# Side-chain replacements in a minibinder against YgfB

The target is the UPF0149 protein YgfB from Salmonella enteritidis PT4.

Target sequence: MSIQNEMPGYNEMNRFLNQQGAGLTPAEMHGLISGMICGGNNDSSWQPLLHDLTNEGLAFGHELAQALRKMHAATSDALEDDGFLFQLYLPEGDDVSVFDRADALAGWVNHFLLGLGVTQPKLDKVTGETGEAIDDLRNIAQLGYDESEDQEELEMSLEEIIEYVRVAALLCHDTFTRQQPTAPEVRKPTLH

Starting binder sequence: SPQFEEFARRFERNARHVEAASDDEESRRVVRGLRRLIRKIERVDESNNAQLSEIEDVIDEILDVIGNPKLRALVYLLRAFRRILRLFKRRN

Backbone model:
């Protein structure tokens, strides 16, 4: 039984985010959560981290908070074992252009890198295969797509790049959860 | 594993696309490499690190041949599978 079948669909999640006034898309939120998990966060601190990063430290309303807990649980479960069930949360359907999907992918990747960065303070010093994957992710987040390109070829290319991003996330997860303690360090504001 | 089967299907799709789009020397070498890669995937014992490394070598040979920027997405796909192979080797 897949936990992912209990999550809202992409458009419903987007409605919850808009009603909260959060400035993130569902793809960006999933990217951020995935990045924190892959960066080694393995306890309930993901919630205050998420609030600090996306909502000025304030908790979300009940519906969005519940949906995000389901997203977090489903993502964590999918990354167990070989990660075969892990998928990027991107817009789909007949109304979604390839350019909309490409923009969502860039947003996903940028927020994945943010989630890694808050859990791995020396992310820019990571070398080897994982460092190369992180460099590729930075390049993918900056890719432009020429609107004059053959749309069928762009659709095929985008799906291959999405698969690369999925695999890069799995590599990050393997690297950062196997060999290091998972206690993230988030600098708290100083109170007067 | 279902991941290996999915990559084999993607490589076959790419081989057909490259073959249909061009007949230059680079394209022919890429197609031959991809078909060799698919055959190795079909026969692989996923718990055998030496066989996984042989597949990585085929991937590296294909990557060395590619200079055409139109094949950028295939380059990422090849890199993705190479990383999957390395993950399997670490877990074995």
């Amino acid at each position: 039984m897949s936990i992912q079948n209990e999550m809202p669909g992409y458009n419903e999640m987007n409605r919850f985010l808009n009603q909260q006034g959060a400035g993130l898309t569902p793809a960006e939120m999933h990217g951020l959560i995935s990045g924190m998990i892959c960066g080694g966060n393995n306890d309930s601190s993901w919630q205050p981290l998420l609030h600090d990063l996306t909502n000025e430290g304030l908790a979300f309303g009940h519906e969005l908070a519940q949906a995000l807990r389901k997203m977090h649980a489903a993502t964590s479960d999918a990354l167990e074992d070989d990660g075969f069930l892990f998928q990027l949360y991107l817009p789909e359907g007949d109304d979604v252009s390839v350019f909309d999907r490409a923009d969502a992918l860039a947003g996903w990747v940028n927020h994945f890198l943010l989630g890694l960065g808050v859990t791995q303070p020396k992310l820019d010093k990571v070398t080897g295969e994982t460092g190369e994957a992180i460099d590729d992710l930075r390049n993918i987040a900056q890719l432009g797509y020429d609107e004059s390109e053959d749309q069928e070829e762009l659709e095929m290319s985008l799906e291959e790049i999405i698969e690369y991003v999925r695999v890069a996330a799995l590599l990050c997860h393997d690297t950062f959860t196997r060999q290091q303690p998972t206690a993230p360090e988030v600098r708290k504001p100083t109170l007067h | 594993s279902p991941q290996f089967e999915e990559f084999a299907r993607r490589f076959e799709r790419n081989a057909r696309h490259v073959e249909a789009a061009s007949d230059d020397e680079e394209s022919r070498r890429v197609v031959r490499g991809l078909r060799r890669l698919i055959r190795k995937i079909e026969r692989v014992d996923e718990s055998n690190n030496a066989q996984l490394s042989e597949i990585e070598d085929v991937i590296d040979e294909i990557l060395d041949v590619i200079g055409n920027p139109k094949l950028r997405a295939l380059v990422y796909l090849l890199r993705a599978f190479r990383r999957i192979l390395r993950l399997f080797k670490r877990r074995n």

All structures and binding outcomes described here are computed predictions, not measurements.

## Round 1: P2W/Q3K/R91H

In the binder's first helix, P2 has no lasting contact, while Q3 rests on target F84 and hydrogen-bonds to target R166. In its fourth helix, R91 touches target D82 and the backbone of D81. Computed binding is essentially unchanged, so the starting design remains the incumbent. The binder shifts, H91 hydrogen-bonds to target D82, and K3 forms a salt bridge with target E163, a gain perhaps offset by repulsion from R166.

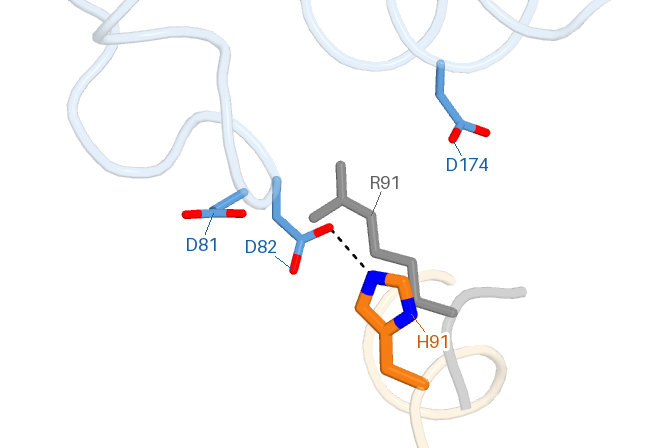
R91H near target D81, D82 and D174, with the old side chain in gray, the new one in orange and target residues in blue. Only one of the repeated predictions is pictured each time, with dashes for its possible hydrogen bonds; the text counts only contacts that most of the models share.

## Round 2: H17R/L77I

H17, in helix 1, hydrogen-bonds to target E153 and lies against M156; L77, in helix 4, touches target E160. The variant scores level with the incumbent and is not kept. R17 pairs with target E153 and hydrogen-bonds to S157, while I77 meets target E160 and E163. Both largely preserve the old roles, which may explain the tie.

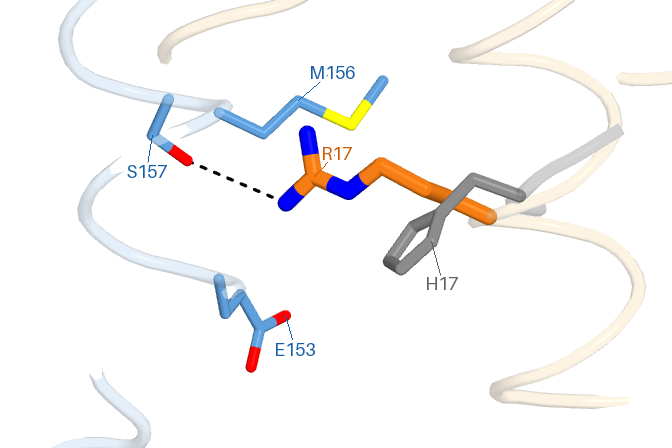
H17R beside target E153, M156 and S157.

## Round 3: F7N/R10H

Both helix 1 residues lean against target E163, and R10 also engages the charge of target E160 and the backbone of E159. Computed binding goes down. N7 hydrogen-bonds to target E163, but H10 only grazes target E159. Losing either the aromatic ring or the salt bridge to this acidic stretch could be responsible.

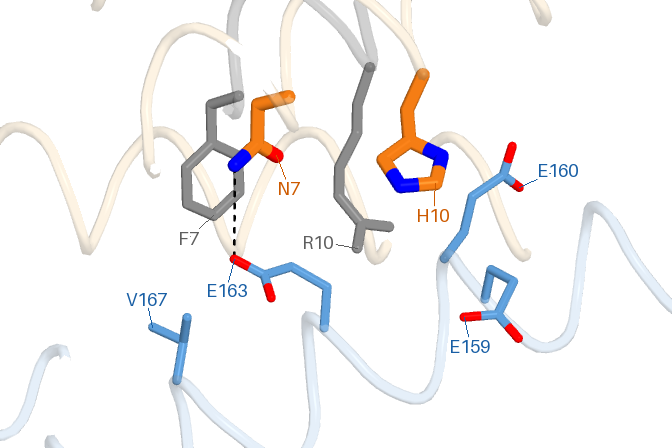
F7N and R10H with target E159, E160, E163 and V167.

## Round 4: Q3L/Y76W/L87I

Y76, in helix 4, sits against target D136, I140 and Y164; L87 meets target D174, and Q3 meets target F84 and R166. The result is a much poorer predicted binder. W76 keeps the tyrosine's partners and adds target I161, I87 moves to target L171, and L3 makes only faint contact. The larger ring or the branched isoleucine may fit badly, but their effects cannot be separated from the lost hydrogen bond of Q3.

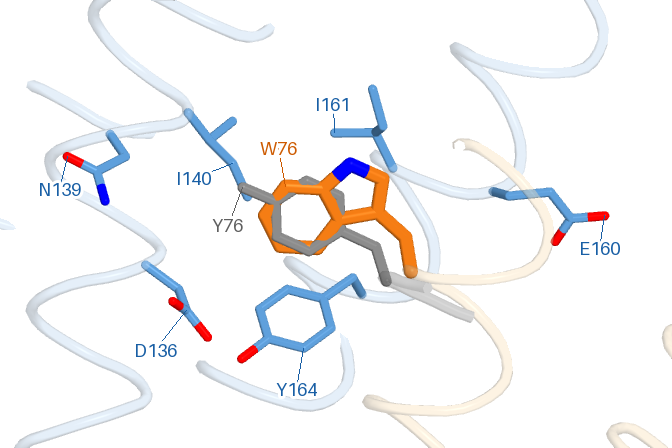
Y76W among target D136, I140, I161 and Y164.

## Round 5: Y76V

Valine replaces the ring lying against target D136, I140 and Y164. By the model, the variant is about as likely to bind as the incumbent, which stays. V76 contacts target I161 and Y164, suggesting that a small nonpolar group can serve this patch without an aromatic ring.

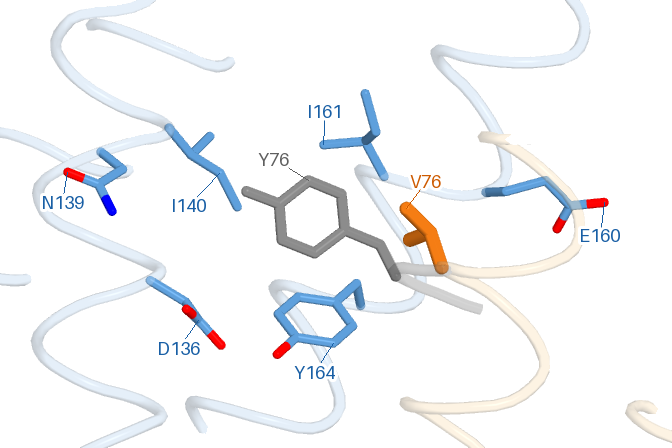
Y76V with target D136, I140, I161 and Y164.

## Round 6: P2R/Q3R/Y76F

P2 has no regular partner, Q3 contacts target F84 and R166, and Y76 covers the patch around target I140. This combination scores far below the incumbent. F76 retains the tyrosine's contacts, while R3 pairs with target E163 close to the positive R166. The binder shifts, and F7 and R10 no longer rest on target E163, so the cost may arise in helix 1.

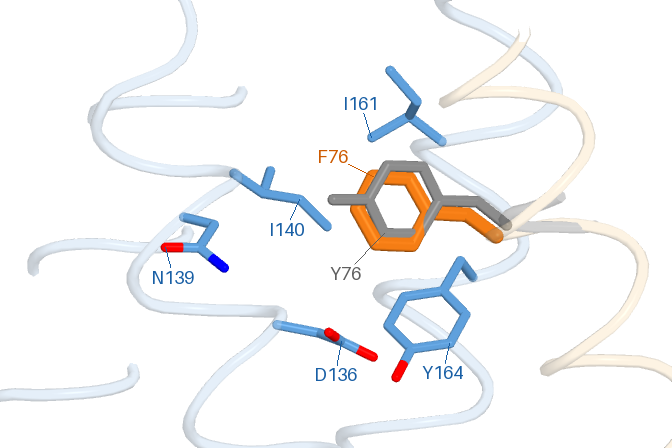
Y76F against target D136, I140 and Y164.

## Round 7: P2N/I84A

I84, in helix 4, lies against target V167, whereas P2 makes no sustained contact. The pair is predicted to destabilize the complex. N2 likewise finds no partner, and A84 scarcely reaches target F84 and V167. Lost hydrophobic bulk at binder position 84 is a plausible cause, though it is not tested alone.

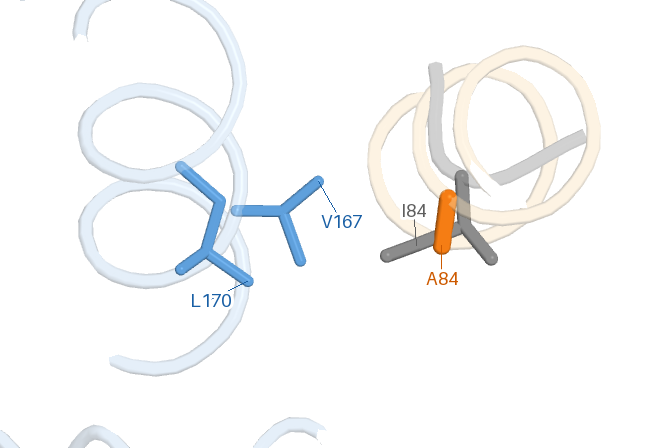
I84A near target V167 and L170.

## Round 8: F7I/A80E/R90Y

F7 touches target E163. In helix 4, A80 nestles against target Y164 and V167, and R90 pairs with target D174. Computed binding drops sharply. The binder is repositioned, with I7 out of contact and Y90 reaching target Q180 and P181. E80 puts a carboxylate on a nonpolar surface beside the negative target E163, probably a poor match, although the other replacements may contribute.

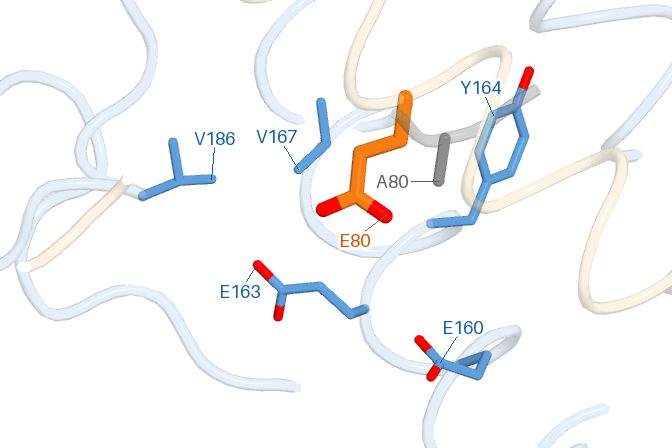
A80E with target E160, E163, Y164 and V167.

## Round 9: R79K

R79, in helix 4, forms a salt bridge with target D136 and lies along Y164. Computed binding goes up, and the variant becomes the incumbent. K79 keeps these contacts and also pairs with target E132. Its compact charged tip may fit between the acids better than arginine's broad one.

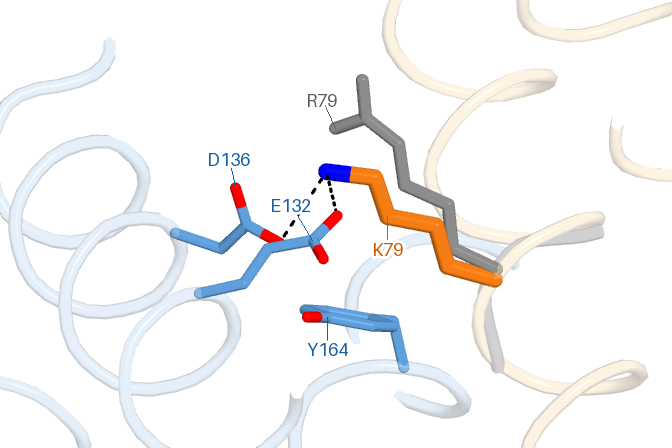
R79K with target E132, D136 and Y164.

## Round 10: Q3V/R10Y/Y76I

In the incumbent, now carrying K79, Q3 brushes target F84, R10 pairs with target E160, and Y76 covers target D136, I140 and Y164. The model finds the variant far less likely to bind. It cannot place the binder reliably, so no new contacts can be read. Removal of the R10 charge, as in round 3, is one possible cause.

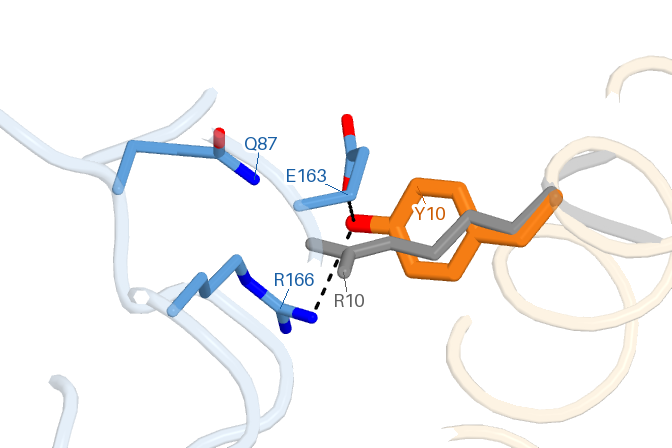
R10Y, with the old binder superimposed on the new pose, near target Q87, E163 and R166.

## Round 11: L77N

L77 rests against target E160. With asparagine there, the design scores far below the incumbent. N77 still touches that glutamate, but binder R10 and R13 lose their salt bridges to it. Since isoleucine is tolerated in round 2, a nonpolar residue here may help hold helix 1 in position.

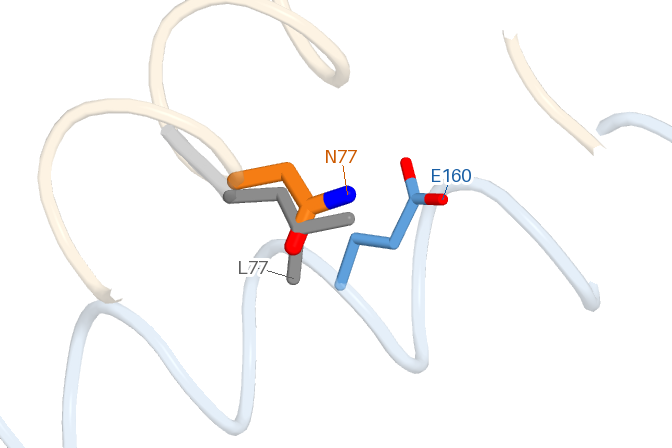
L77N beside target E160.

## Round 12: A73N/K79W

A73, in helix 4, lies against target S157 and E160, while K79 bridges target E132 and D136. These replacements are predicted to destabilize the complex severely. N73 keeps only target S157, and W79 touches target D136 and Y164 but cannot form salt bridges. Both the missing charge and crowding at position 73 are plausible costs.

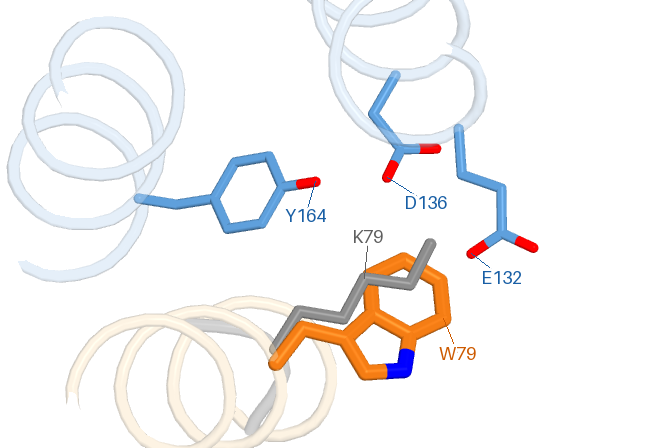
K79W near target E132, D136 and Y164.

## Round 13: R10N/R86Y

Each arginine forms a salt bridge, R10 with target E160 and R86, in helix 4, with target E129. The variant is a poorer predicted binder. N10 hardly reaches its partner, while Y86 lies against target E129 and L171. Binder R13 also loses its pairing with target E160, and the new packing apparently fails to repay the lost electrostatic attraction.

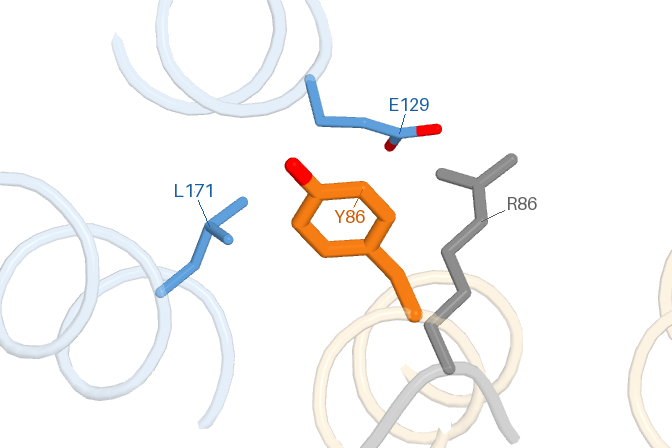
R86Y with target E129 and L171.

## Round 14: E6M/A73G/I84L

E6, in helix 1, has no stable partner; A73 touches target S157 and E160, and I84 touches target V167. The combination scores above the incumbent and takes its place. M6 settles against target E163, whereas G73 and L84 only skim the old partners. Q3 gains hydrogen bonds to target R166 and the backbone of D82, although K79 loses its salt bridges. Removing a negative charge near an acidic surface may help, but no single replacement can be credited.

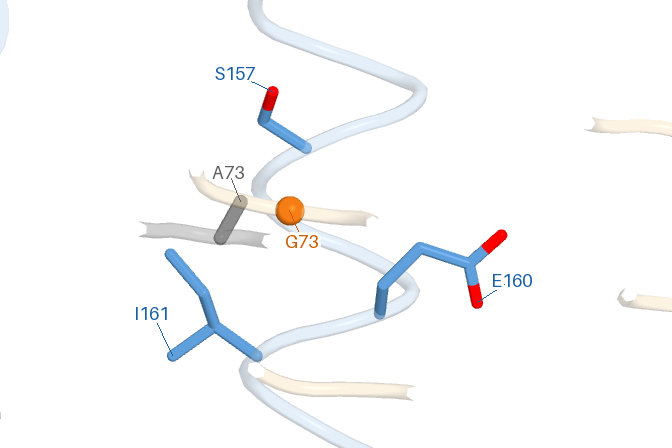
A73G near target S157, E160 and I161.

## Round 15: F7Y/R83I

F7 now touches target E163 and V167. R83, in helix 4, forms salt bridges with target E129 and D136 and contacts target A133 and Y164. Computed binding goes up slightly, and both replacements are carried forward. Y7 adds a hydrogen bond to target E163, I83 lies across target Y164, V167 and L171, and K79 regains target D136. Together these gains may narrowly outweigh the arginine's polar contacts.

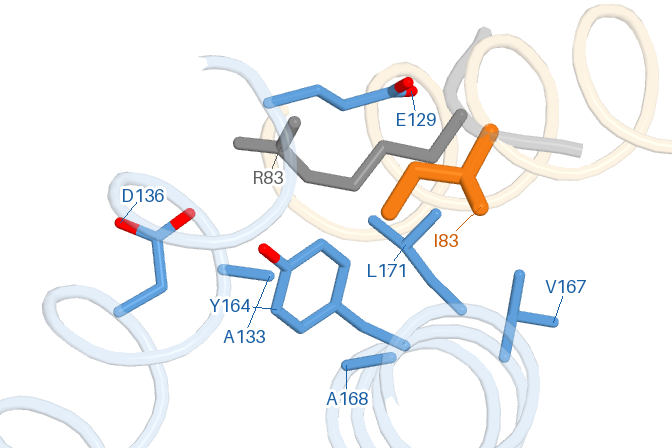
R83I among target E129, D136, Y164, V167 and L171.

## Round 16: Y76F

This replacement removes the hydroxyl from a ring touching target D136, I140, I161 and Y164. Predicted binding holds steady, and the incumbent keeps its tyrosine. F76 has the same partners, so the hydroxyl appears dispensable. This also points toward the N-terminal replacements as the cause in round 6, although the background differs.

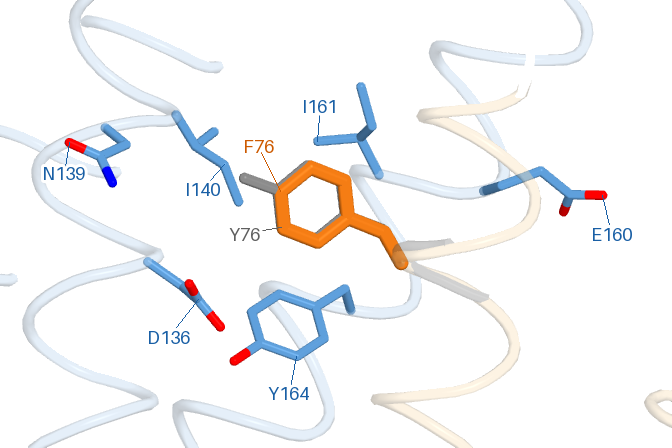
Y76F with target D136, I140, I161 and Y164.

## Round 17: Q3R/R72A

Q3 rests on target F84, and R72, in helix 4, hydrogen-bonds to the backbone of target G144. The variant scores about the same as the incumbent and is set aside. A72 loses contact, while R3 keeps target F84 and pairs with target D82, close to the positive R166. Gains and losses may cancel, or both positions may matter little here.

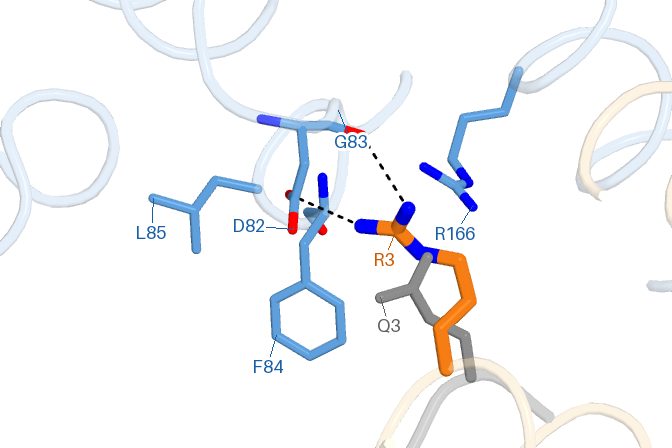
Q3R near target D82, F84 and R166.

## Round 18: Y7R/R13V/Y76K

Y7 hydrogen-bonds to target E163, R13 in the same helix engages target M156 and E160, and Y76 covers the patch around target I140. Computed binding falls steeply, leaving the incumbent in place. R7 pairs with target E163 but approaches R166, and V13 merely grazes target M156. K76 pairs with target D136 and keeps Y164 while giving up I140 and I161. The new salt bridges seem unable to make up for the lost nonpolar contacts and the lost R13 pairing.

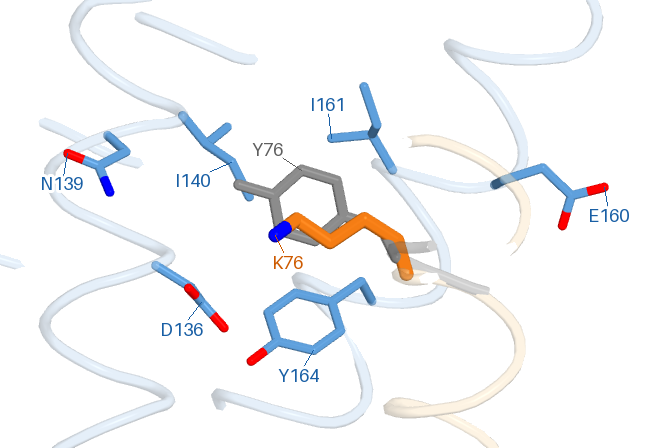
Y76K among target D136, I140, I161 and Y164.

## The final design and what the target favors

The best design is that of round 15, carrying E6M/F7Y/A73G/R79K/R83I/I84L. It is a far better predicted binder than the start, and its interface is modelled with confidence.

Final binder sequence: SPQFEMYARRFERNARHVEAASDDEESRRVVRGLRRLIRKIERVDESNNAQLSEIEDVIDEILDVIGNPKLRGLVYLLKAFRILLRLFKRRN

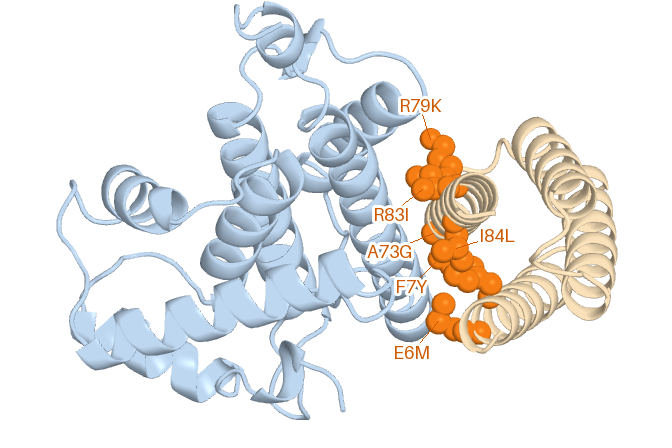
The whole final complex, with the target in pale blue, the binder in pale orange and side chains that differ from the start as orange spheres.

The predictions favor a binder whose fourth helix presents a nonpolar face to target I140, I161, Y164, V167, L170 and L171. That face has a small alanine at position 80 and larger aliphatic residues at 83 and 87, with L84 and F88 meeting target F84 alongside. Binder position 76 accepts tyrosine, phenylalanine or valine, while position 77 favors leucine or isoleucine.

Around this face, the predictions favor positive residues opposite the target's acids: lysine at binder position 79 for target D136, and arginines at 86 and 90 for target E129 and D174. In helix 1, binder R10, R13 and N14 converge on target E160, and an aromatic residue at position 7 lies against target E163.

The clearest replacement to avoid is asparagine at binder position 77, which alone greatly lowers computed binding. Less certainly, because they appear only in combinations, the predictions disfavor removing R10 or the ring at 7, placing tryptophan, isoleucine or lysine at 76, putting tryptophan at 79 or an acid at 80, and shrinking 84 to alanine.